User: The target is a bacterial DUF4313 domain-containing protein.

Target sequence: MEEPKTLSYDWQYGREELFLRVDSYMSDDNLYIGLYHMEDGYPESFADLTVNLPFAPLGGINEAYIDHNFSKEKLRFIKQHKLGTIQPDTASSGYCIFQRVAFDLKKLAELDPEGTKRFMERNGIRQRDVPKQKQKKKQRLQRER

Starting minibinder: MEEAFRRARTREELIDVIREELGKHGATVEVYTAPASDGSLQQYLVLRLEDVQMTYIFDGSPETGERAVRQFLRAARYAERARRARQ

Predicted starting complex, target first:
């Protein structure tokens, strides 16, 4: 029906037109962003932009670590389309090093309005001046029960 | 592929499915466990075919396993096309 907004993604094998899907990781409600393309009329997962590292700190609900696979290309994509700000700290796990990004939720809402709305609702984020940490903690306890 | 992942009931069975699906394409998976910075153990899958290598943190779910295989095989197909175009 309504076609998603696509963004140009350049990687070592060429250029792709990808759209974002914003969601939450089920285990901890952390920010998920996936890269999708249309294949034979169906949305197909092309790659994950983010990776979930439950053991690694995040400075806010808008932050996520970037998947290790093709990370240079993914960071370039983030910068090119002004999706967020690359943070100076990294996390490590096993033999991989992961970059952290503070995403622009307003920009994400332009690109995937429904997914971003759902993510914000699950995390208790509102544009009102309400303490979000209490809502987030309460929401987690209710979900874990 | 989807059906095989749905049938697997343990982490070990899921890894067997991953190995079998990759093997159909001549690809391999290495599985290892290593500590994260908080001391917790994390399981990793390293998928390889020719010069293509991708690493995934495996949470033991069928969904993560299937997504890893699909994304890897897609990258491998792009790499193969690029190699053929240079010949």
């Amino acid at each position: 029906m309504e076609e998603p907004k696509t963004l140009s993604y350049d990687w070592q094998y060429g250029r792709e037109e990808l759209f974002l899907r914003v969601d939450s990781y089920m285990s901890d409600d952390n920010l998920y962003i996936g890269l999708y393309h249309m294949e034979d009329g169906y949305p197909e997962s092309f790659a994950d932009l983010t990776v979930n590292l439950p053991f690694a700190p995040l400075g806010g609900i808008n932050e996520a670590y970037i998947d290790h696979n093709f990370s240079k290309e993914k960071l370039r994509f983030i910068k090119q389309h002004k999706l967020g700000t690359i943070q100076p700290d990294t996390a490590s796990s096993g033999y991989c090093i992961f970059q952290r990004v503070a995403f622009d939720l307003k920009k994400l809402a332009e690109l995937d309005p429904e997914g971003t709305k759902r993510f914000m609702e699950r995390n208790g984020i509102r544009q009102r001046d309400v303490p979000k940490q209490k809502q987030k903690k309460k929401q987690r306890l209710q979900r874990e029960r | 592929m989807e059906e095989a992942f749905r049938r697997a009931r343990t982490r070990e069975e899921l890894i067997d499915v991953i190995r079998e699906e990759l093997g159909k394409h001549g690809a391999t998976v290495e599985v290892y466990t290593a500590p994260a910075s908080d001391g917790s153990l994390q399981q990793y899958l390293v998928l390889r075919l020719e010069d293509v290598q991708m690493t995934y943190i495996f949470d033991g779910s069928p969904e993560t396993g299937e997504r890893a295989v699909r994304q890897f095989l897609r990258a491998a197909r792009y790499a193969e096309r690029a190699r053929r175009a240079r010949q």

Every structure and binding effect discussed here is predicted by computation, not measured. What happens in the first trial, p.Tyr56Ile?

Expert: Predicted binding is essentially unchanged, so the starting sequence remains the working design. On the binder's third strand, tyrosine and isoleucine alike only graze target Asn69. Neighbouring binder Ile57 gains contact with target Phe98, without evident benefit.

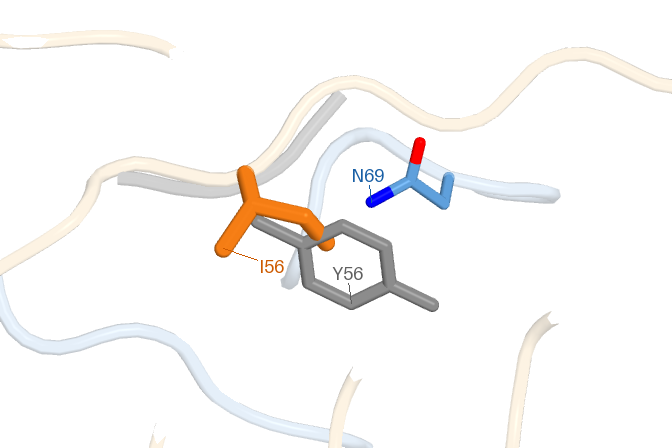
Replacement p.Tyr56Ile near target Asn69, with the old side chain gray, the new one orange and target residues blue. In every panel, a dashed line is a polar contact in that particular model; the discussion ignores those that don't recur across predictions.

User: What about p.Arg74Pro, in the third helix?

Expert: It brings a large predicted loss. Arginine forms salt bridges with target Glu39 and Glu44, hydrogen-bonds to His37 and rests against His37 and Phe46. Proline keeps none of this and, lacking a backbone amide hydrogen, may also disturb the helix. Binder Tyr78 gains contact with target His37 but loses its Tyr13 contact and Glu16 hydrogen bond.

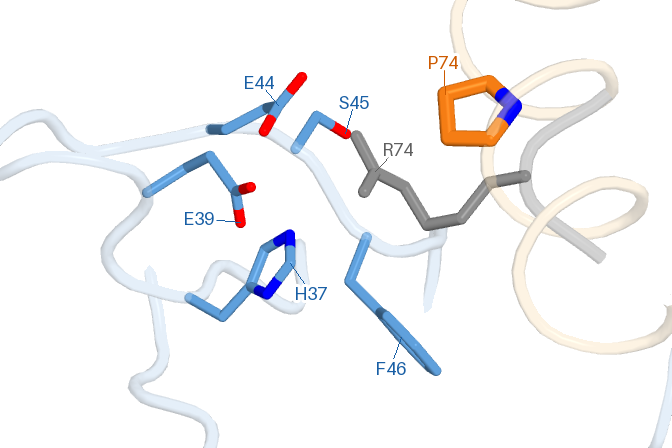
Replacement p.Arg74Pro with target His37, Glu39, Glu44, Ser45 and Phe46.

User: And p.Ser40Thr, on the second strand?

Expert: The modelled interaction holds steady, and serine stays. Threonine adds a methyl group but, like serine, only brushes target Phe55.

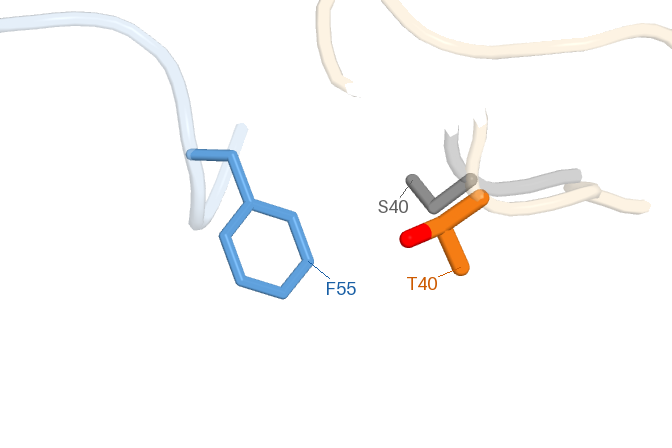
Replacement p.Ser40Thr near target Phe55.

User: How does p.Ser40Ile compare?

Expert: It too is predicted to be neutral. Although hydrophobic, isoleucine makes no lasting target contact, even with the Phe55 ring that serine skims.

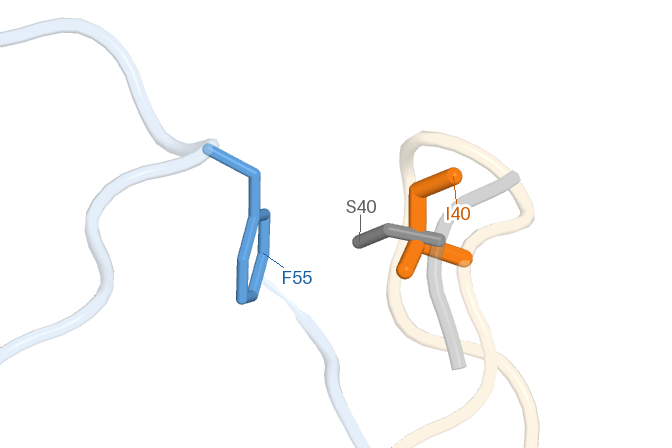
Replacement p.Ser40Ile with target Phe55.

User: What does p.Ala79Leu do in the third helix?

Expert: It is predicted to weaken binding. Both residues lie against target Tyr13, but with leucine, binder Tyr78 loses its contact with that ring and its hydrogen bond to target Glu16, bonding to His37 instead. Binder Arg74 gains contact with target Glu44 but loses the Glu39 salt bridge. The extra bulk may fit poorly here.

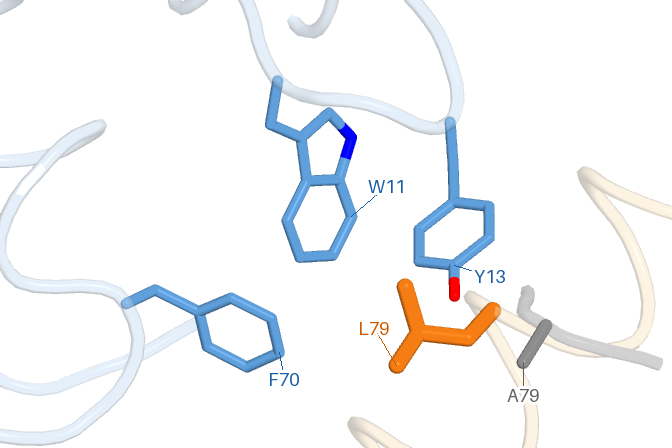
Replacement p.Ala79Leu with target Trp11, Tyr13 and Phe70.

User: And next door, p.Tyr78Met?

Expert: There is no appreciable predicted change, so tyrosine stays. It touches target Trp11, Tyr13, Glu16 and Phe46 and hydrogen-bonds to Glu16. Methionine keeps only Trp11 and Tyr13, suggesting that nonpolar contact with those rings is enough.

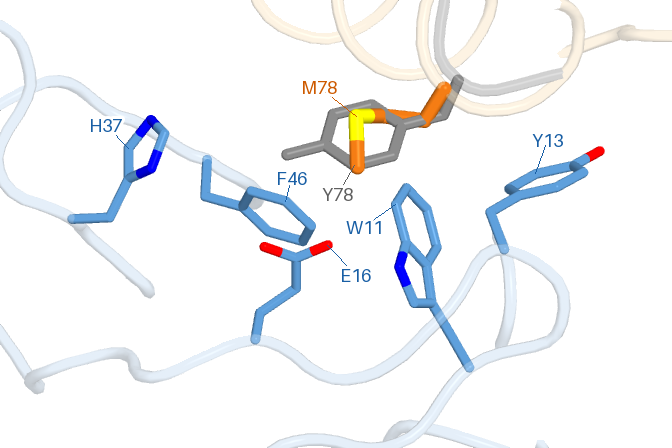
Replacement p.Tyr78Met with target Trp11, Tyr13, Glu16, His37 and Phe46.

User: What comes of p.Ser40Val?

Expert: Predicted binding stays level, and serine is retained. Valine gives up the faint contact with target Phe55. Hydrogen bonds appear between the backbones of binder Pro35 and target Gly94, and between binder Gln42 and target Ser93, without shifting the outcome.

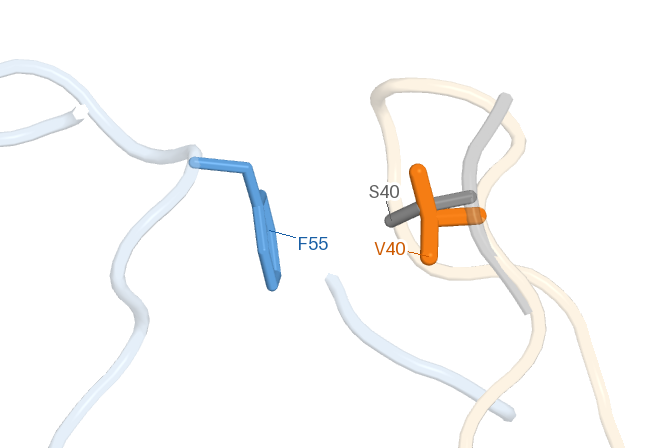
Replacement p.Ser40Val with target Phe55.

User: How does the trial of p.Ala79Tyr go?

Expert: The modelled interaction gets weaker. Tyrosine meets target Tyr13 just as alanine does, and its ring finds no new partner. Crowding is plausible, though the contacts alone do not explain the loss.

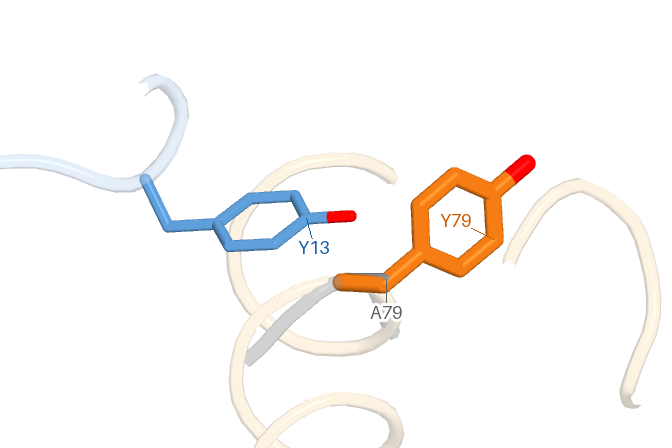
Replacement p.Ala79Tyr beside target Tyr13.

User: What about p.Arg67Pro, earlier in that helix?

Expert: It leaves predicted binding about where it was, and arginine stays. The salt bridge to target Asp48 disappears, and proline has no stable partner. Meanwhile, binder Pro35 gains a backbone hydrogen bond with target Gly94, and binder Arg74 settles against target Glu44, which may compensate.

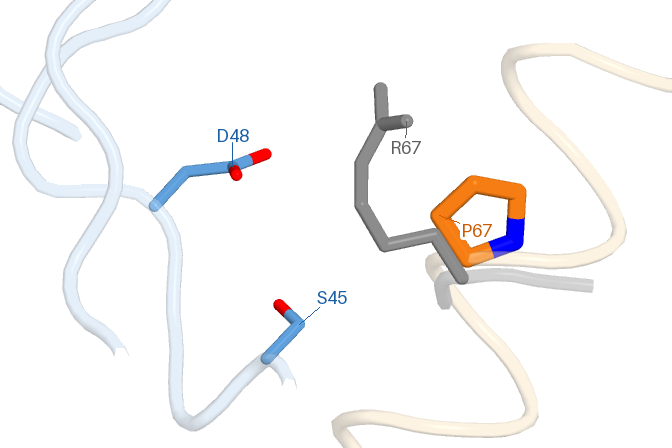
Replacement p.Arg67Pro with target Ser45 and Asp48.

User: And p.Ala79Met?

Expert: This is a predicted loss. Methionine preserves alanine's contact with target Tyr13, so no missing contact accounts for it. With branched, aromatic and flexible side chains all faring worse than alanine, size is the likely problem.

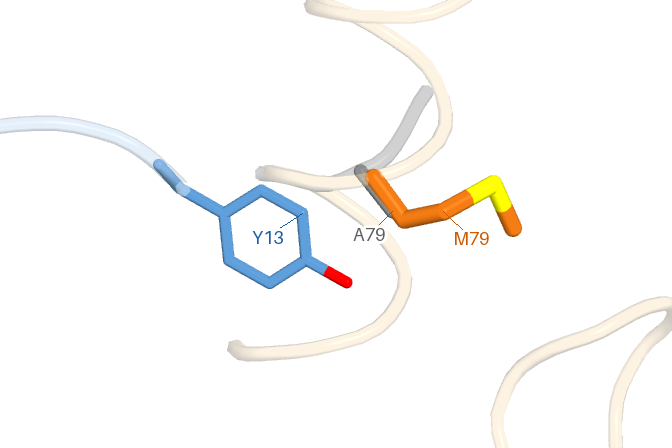
Replacement p.Ala79Met beside target Tyr13.

User: What happens with p.Tyr56Leu?

Expert: It is predicted to strengthen binding and enters the working design. Tyrosine grazes target Asn69, whereas leucine has no persistent target contact, so the effect looks indirect. Binder Ile57 now meets target Phe98, and binder Arg67 meets target Tyr32 and Ser45, while binder Met54 leaves target Phe70. The neutral p.Tyr56Ile also produces the Phe98 contact, so that alone cannot explain the gain. Leucine's shape may seat the strand and helix better.

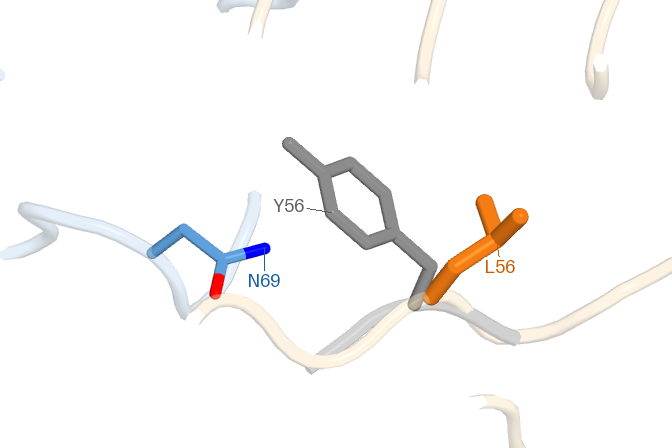
Replacement p.Tyr56Leu with target Asn69.

User: On that background, what does p.Tyr44His do?

Expert: The modelled interaction gets stronger, and the working design now carries both His44 and Leu56. On the second strand, histidine keeps tyrosine's contact and hydrogen bond with target Ser93 but drops those with Gly94. Binder Arg67 also loses contact with target Ser45. These losses do not explain the gain, though a smaller polar ring may fit more comfortably beside Ser93.

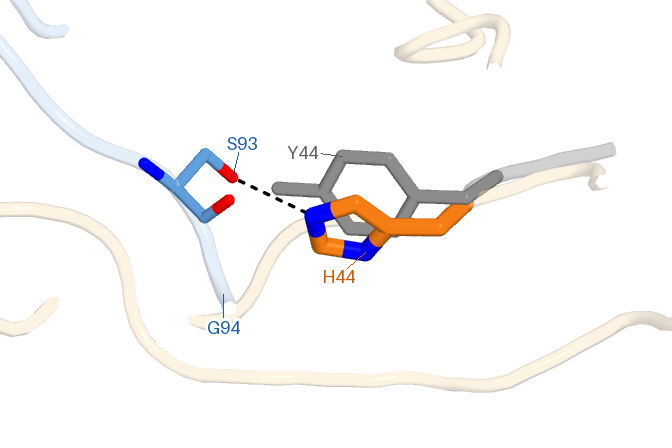
Replacement p.Tyr44His with target Ser93 and Gly94.

User: And p.Ile57Leu, on the third strand?

Expert: The predicted effect is negligible, so isoleucine stays. It lies against target Leu53 and Phe98, while leucine reaches Phe55 and Ser93 instead, apparently an even trade.

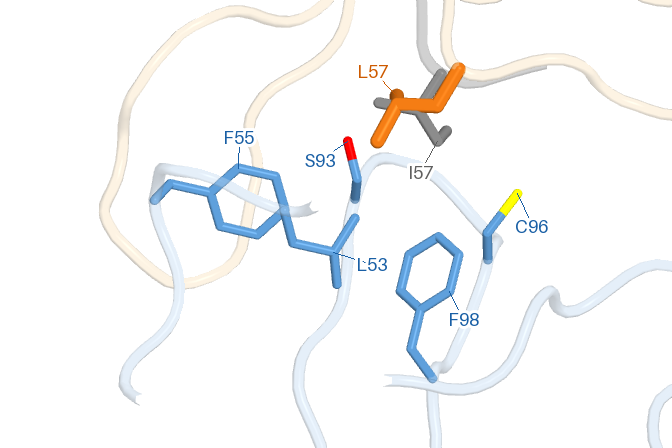
Replacement p.Ile57Leu with target Leu53, Phe55, Ser93, Cys96 and Phe98.

User: How does p.Gln71Thr fare in the third helix?

Expert: Binding is predicted to weaken. Glutamine hydrogen-bonds to target Ser45 and Asp48 and lies along Phe46 and Ala47. Threonine only skims Ala47 and Asp48, probably because it is too short to stand in for the amide. Binder Arg74 shifts toward target Glu44, and binder Tyr78 toward target His37, without making up the difference.

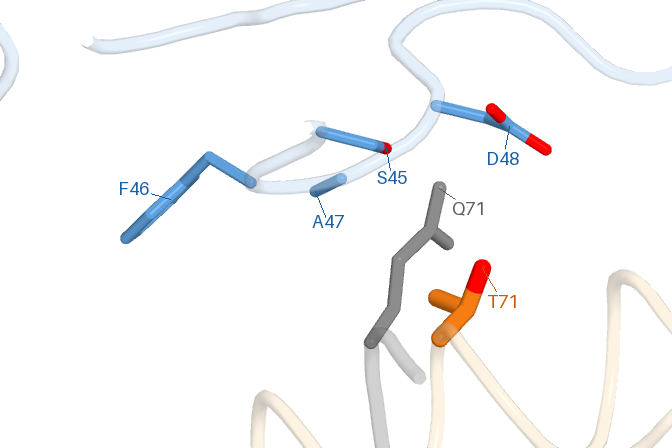
Replacement p.Gln71Thr with target Ser45, Phe46, Ala47 and Asp48.

User: What about p.Met54Thr, on the third strand?

Expert: The modelled interaction is much the same, and methionine stays. Both side chains touch Asn69 in a target loop, so length seems unimportant here. Binder Arg67 loses contact with target Tyr32 at no clear cost.

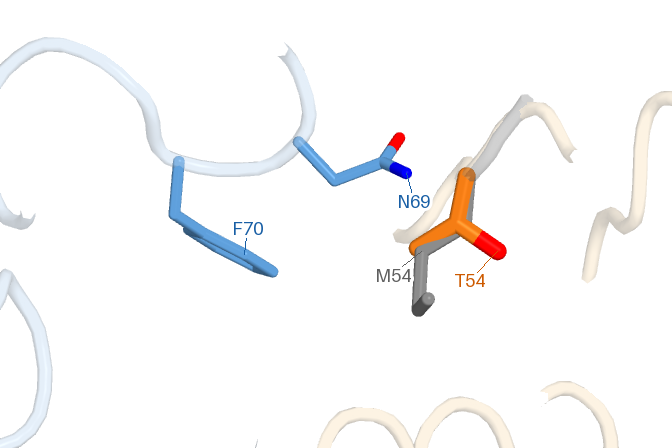
Replacement p.Met54Thr with target Asn69 and Phe70.

User: What does the trial of p.Arg67Ser show?

Expert: It shows a predicted loss. Arginine's salt bridge to target Asp48 and contact with target Tyr32 give way to a hydrogen bond with Asp48. Binder Gln71 moves from target Ser45 and Phe46 toward Asp48, and binder Arg74 leans on target Glu44 instead of His37. Proline removes the salt bridge harmlessly in the starting design, so this rearrangement or the changed background may matter more than charge alone.

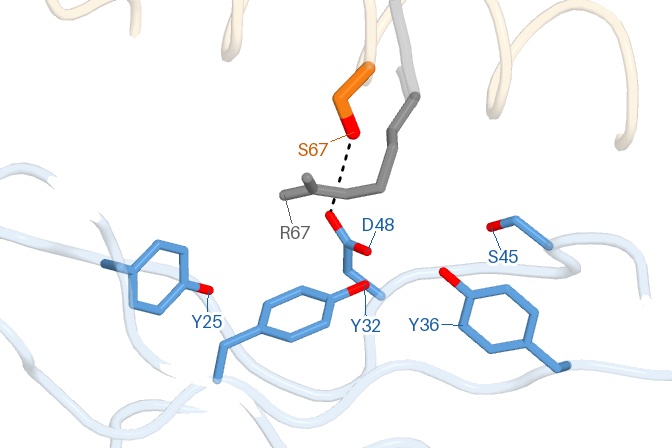
Replacement p.Arg67Ser with target Tyr25, Tyr32, Tyr36, Ser45 and Asp48.

User: And p.Arg74Tyr?

Expert: The modelled interaction weakens. Tyrosine rests against target Glu44 but gives up the Glu39 salt bridge, the contacts with His37 and Phe46, and the hydrogen bonds to His37 and the Ser45 backbone. Binder Tyr78 also loses its hydrogen bond to target Glu16. Together with the proline result, this suggests the acidic patch prefers a long, positive side chain.

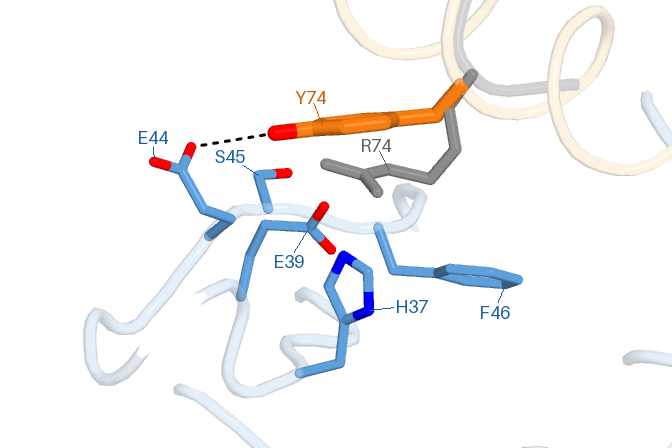
Replacement p.Arg74Tyr with target His37, Glu39, Glu44, Ser45 and Phe46.

User: What does p.Ser37Glu do in the loop after the first strand?

Expert: Predicted binding hardly moves, so serine stays. Glutamate keeps the contact with target Ala91 and the hydrogen bonds to the Ser92 backbone, while leaning on Phe55 instead of Ser92. Bonding between backbones may help explain the tolerance.

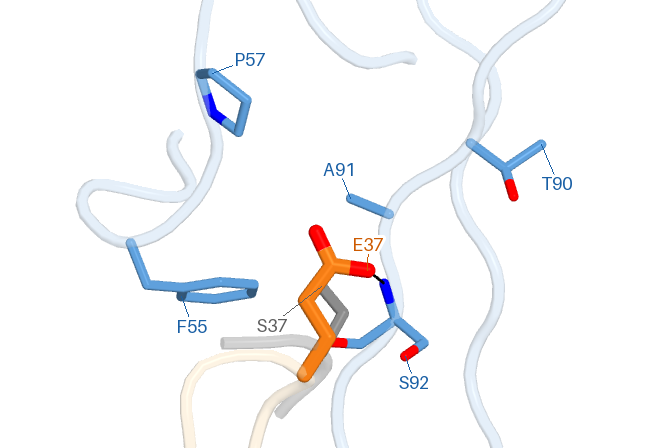
Replacement p.Ser37Glu with target Phe55, Pro57, Thr90, Ala91 and Ser92.

User: Which design comes out best overall?

Expert: The working design with p.Tyr56Leu and p.Tyr44His does, showing a large predicted gain over the start and a confidently modelled interface.

Final sequence: MEEAFRRARTREELIDVIREELGKHGATVEVYTAPASDGSLQQHLVLRLEDVQMTLIFDGSPETGERAVRQFLRAARYAERARRARQ

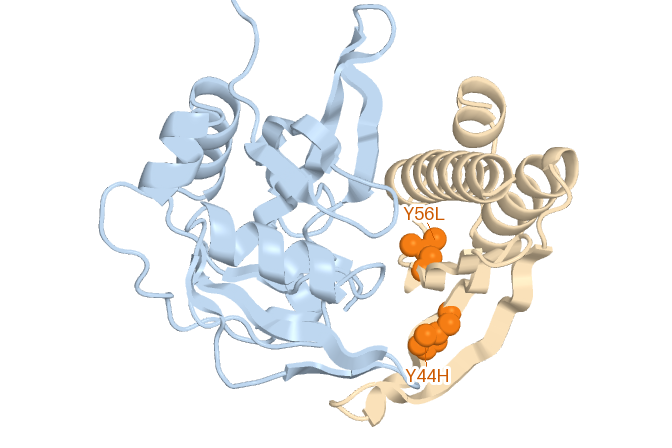
The final complex, with the target pale blue, the binder pale orange and the side chains that differ from the start as orange spheres.

User: What does this target want from a binder?

Expert: On the binder's third helix, the predictions favor long polar side chains: Arg74 at the acidic patch around target His37 and Glu39, Gln71 reaching target Ser45 and Asp48, and, less decisively, Arg67 beside Asp48. They accept tyrosine or methionine at binder position 78, against target Trp11 and Tyr13, and prefer a small alanine at 79.

On the binder's strands, they favor histidine over tyrosine at 44, beside target Ser93, and leucine at 56, despite its lack of steady target contact. Isoleucine and leucine both suit position 57, near the target's phenylalanines. Binder positions 37, 40 and 54 tolerate the replacements tried.

The predictions argue against adding bulk at 79, shortening Gln71 to threonine or Arg67 to serine, and exchanging Arg74 for tyrosine or, above all, proline.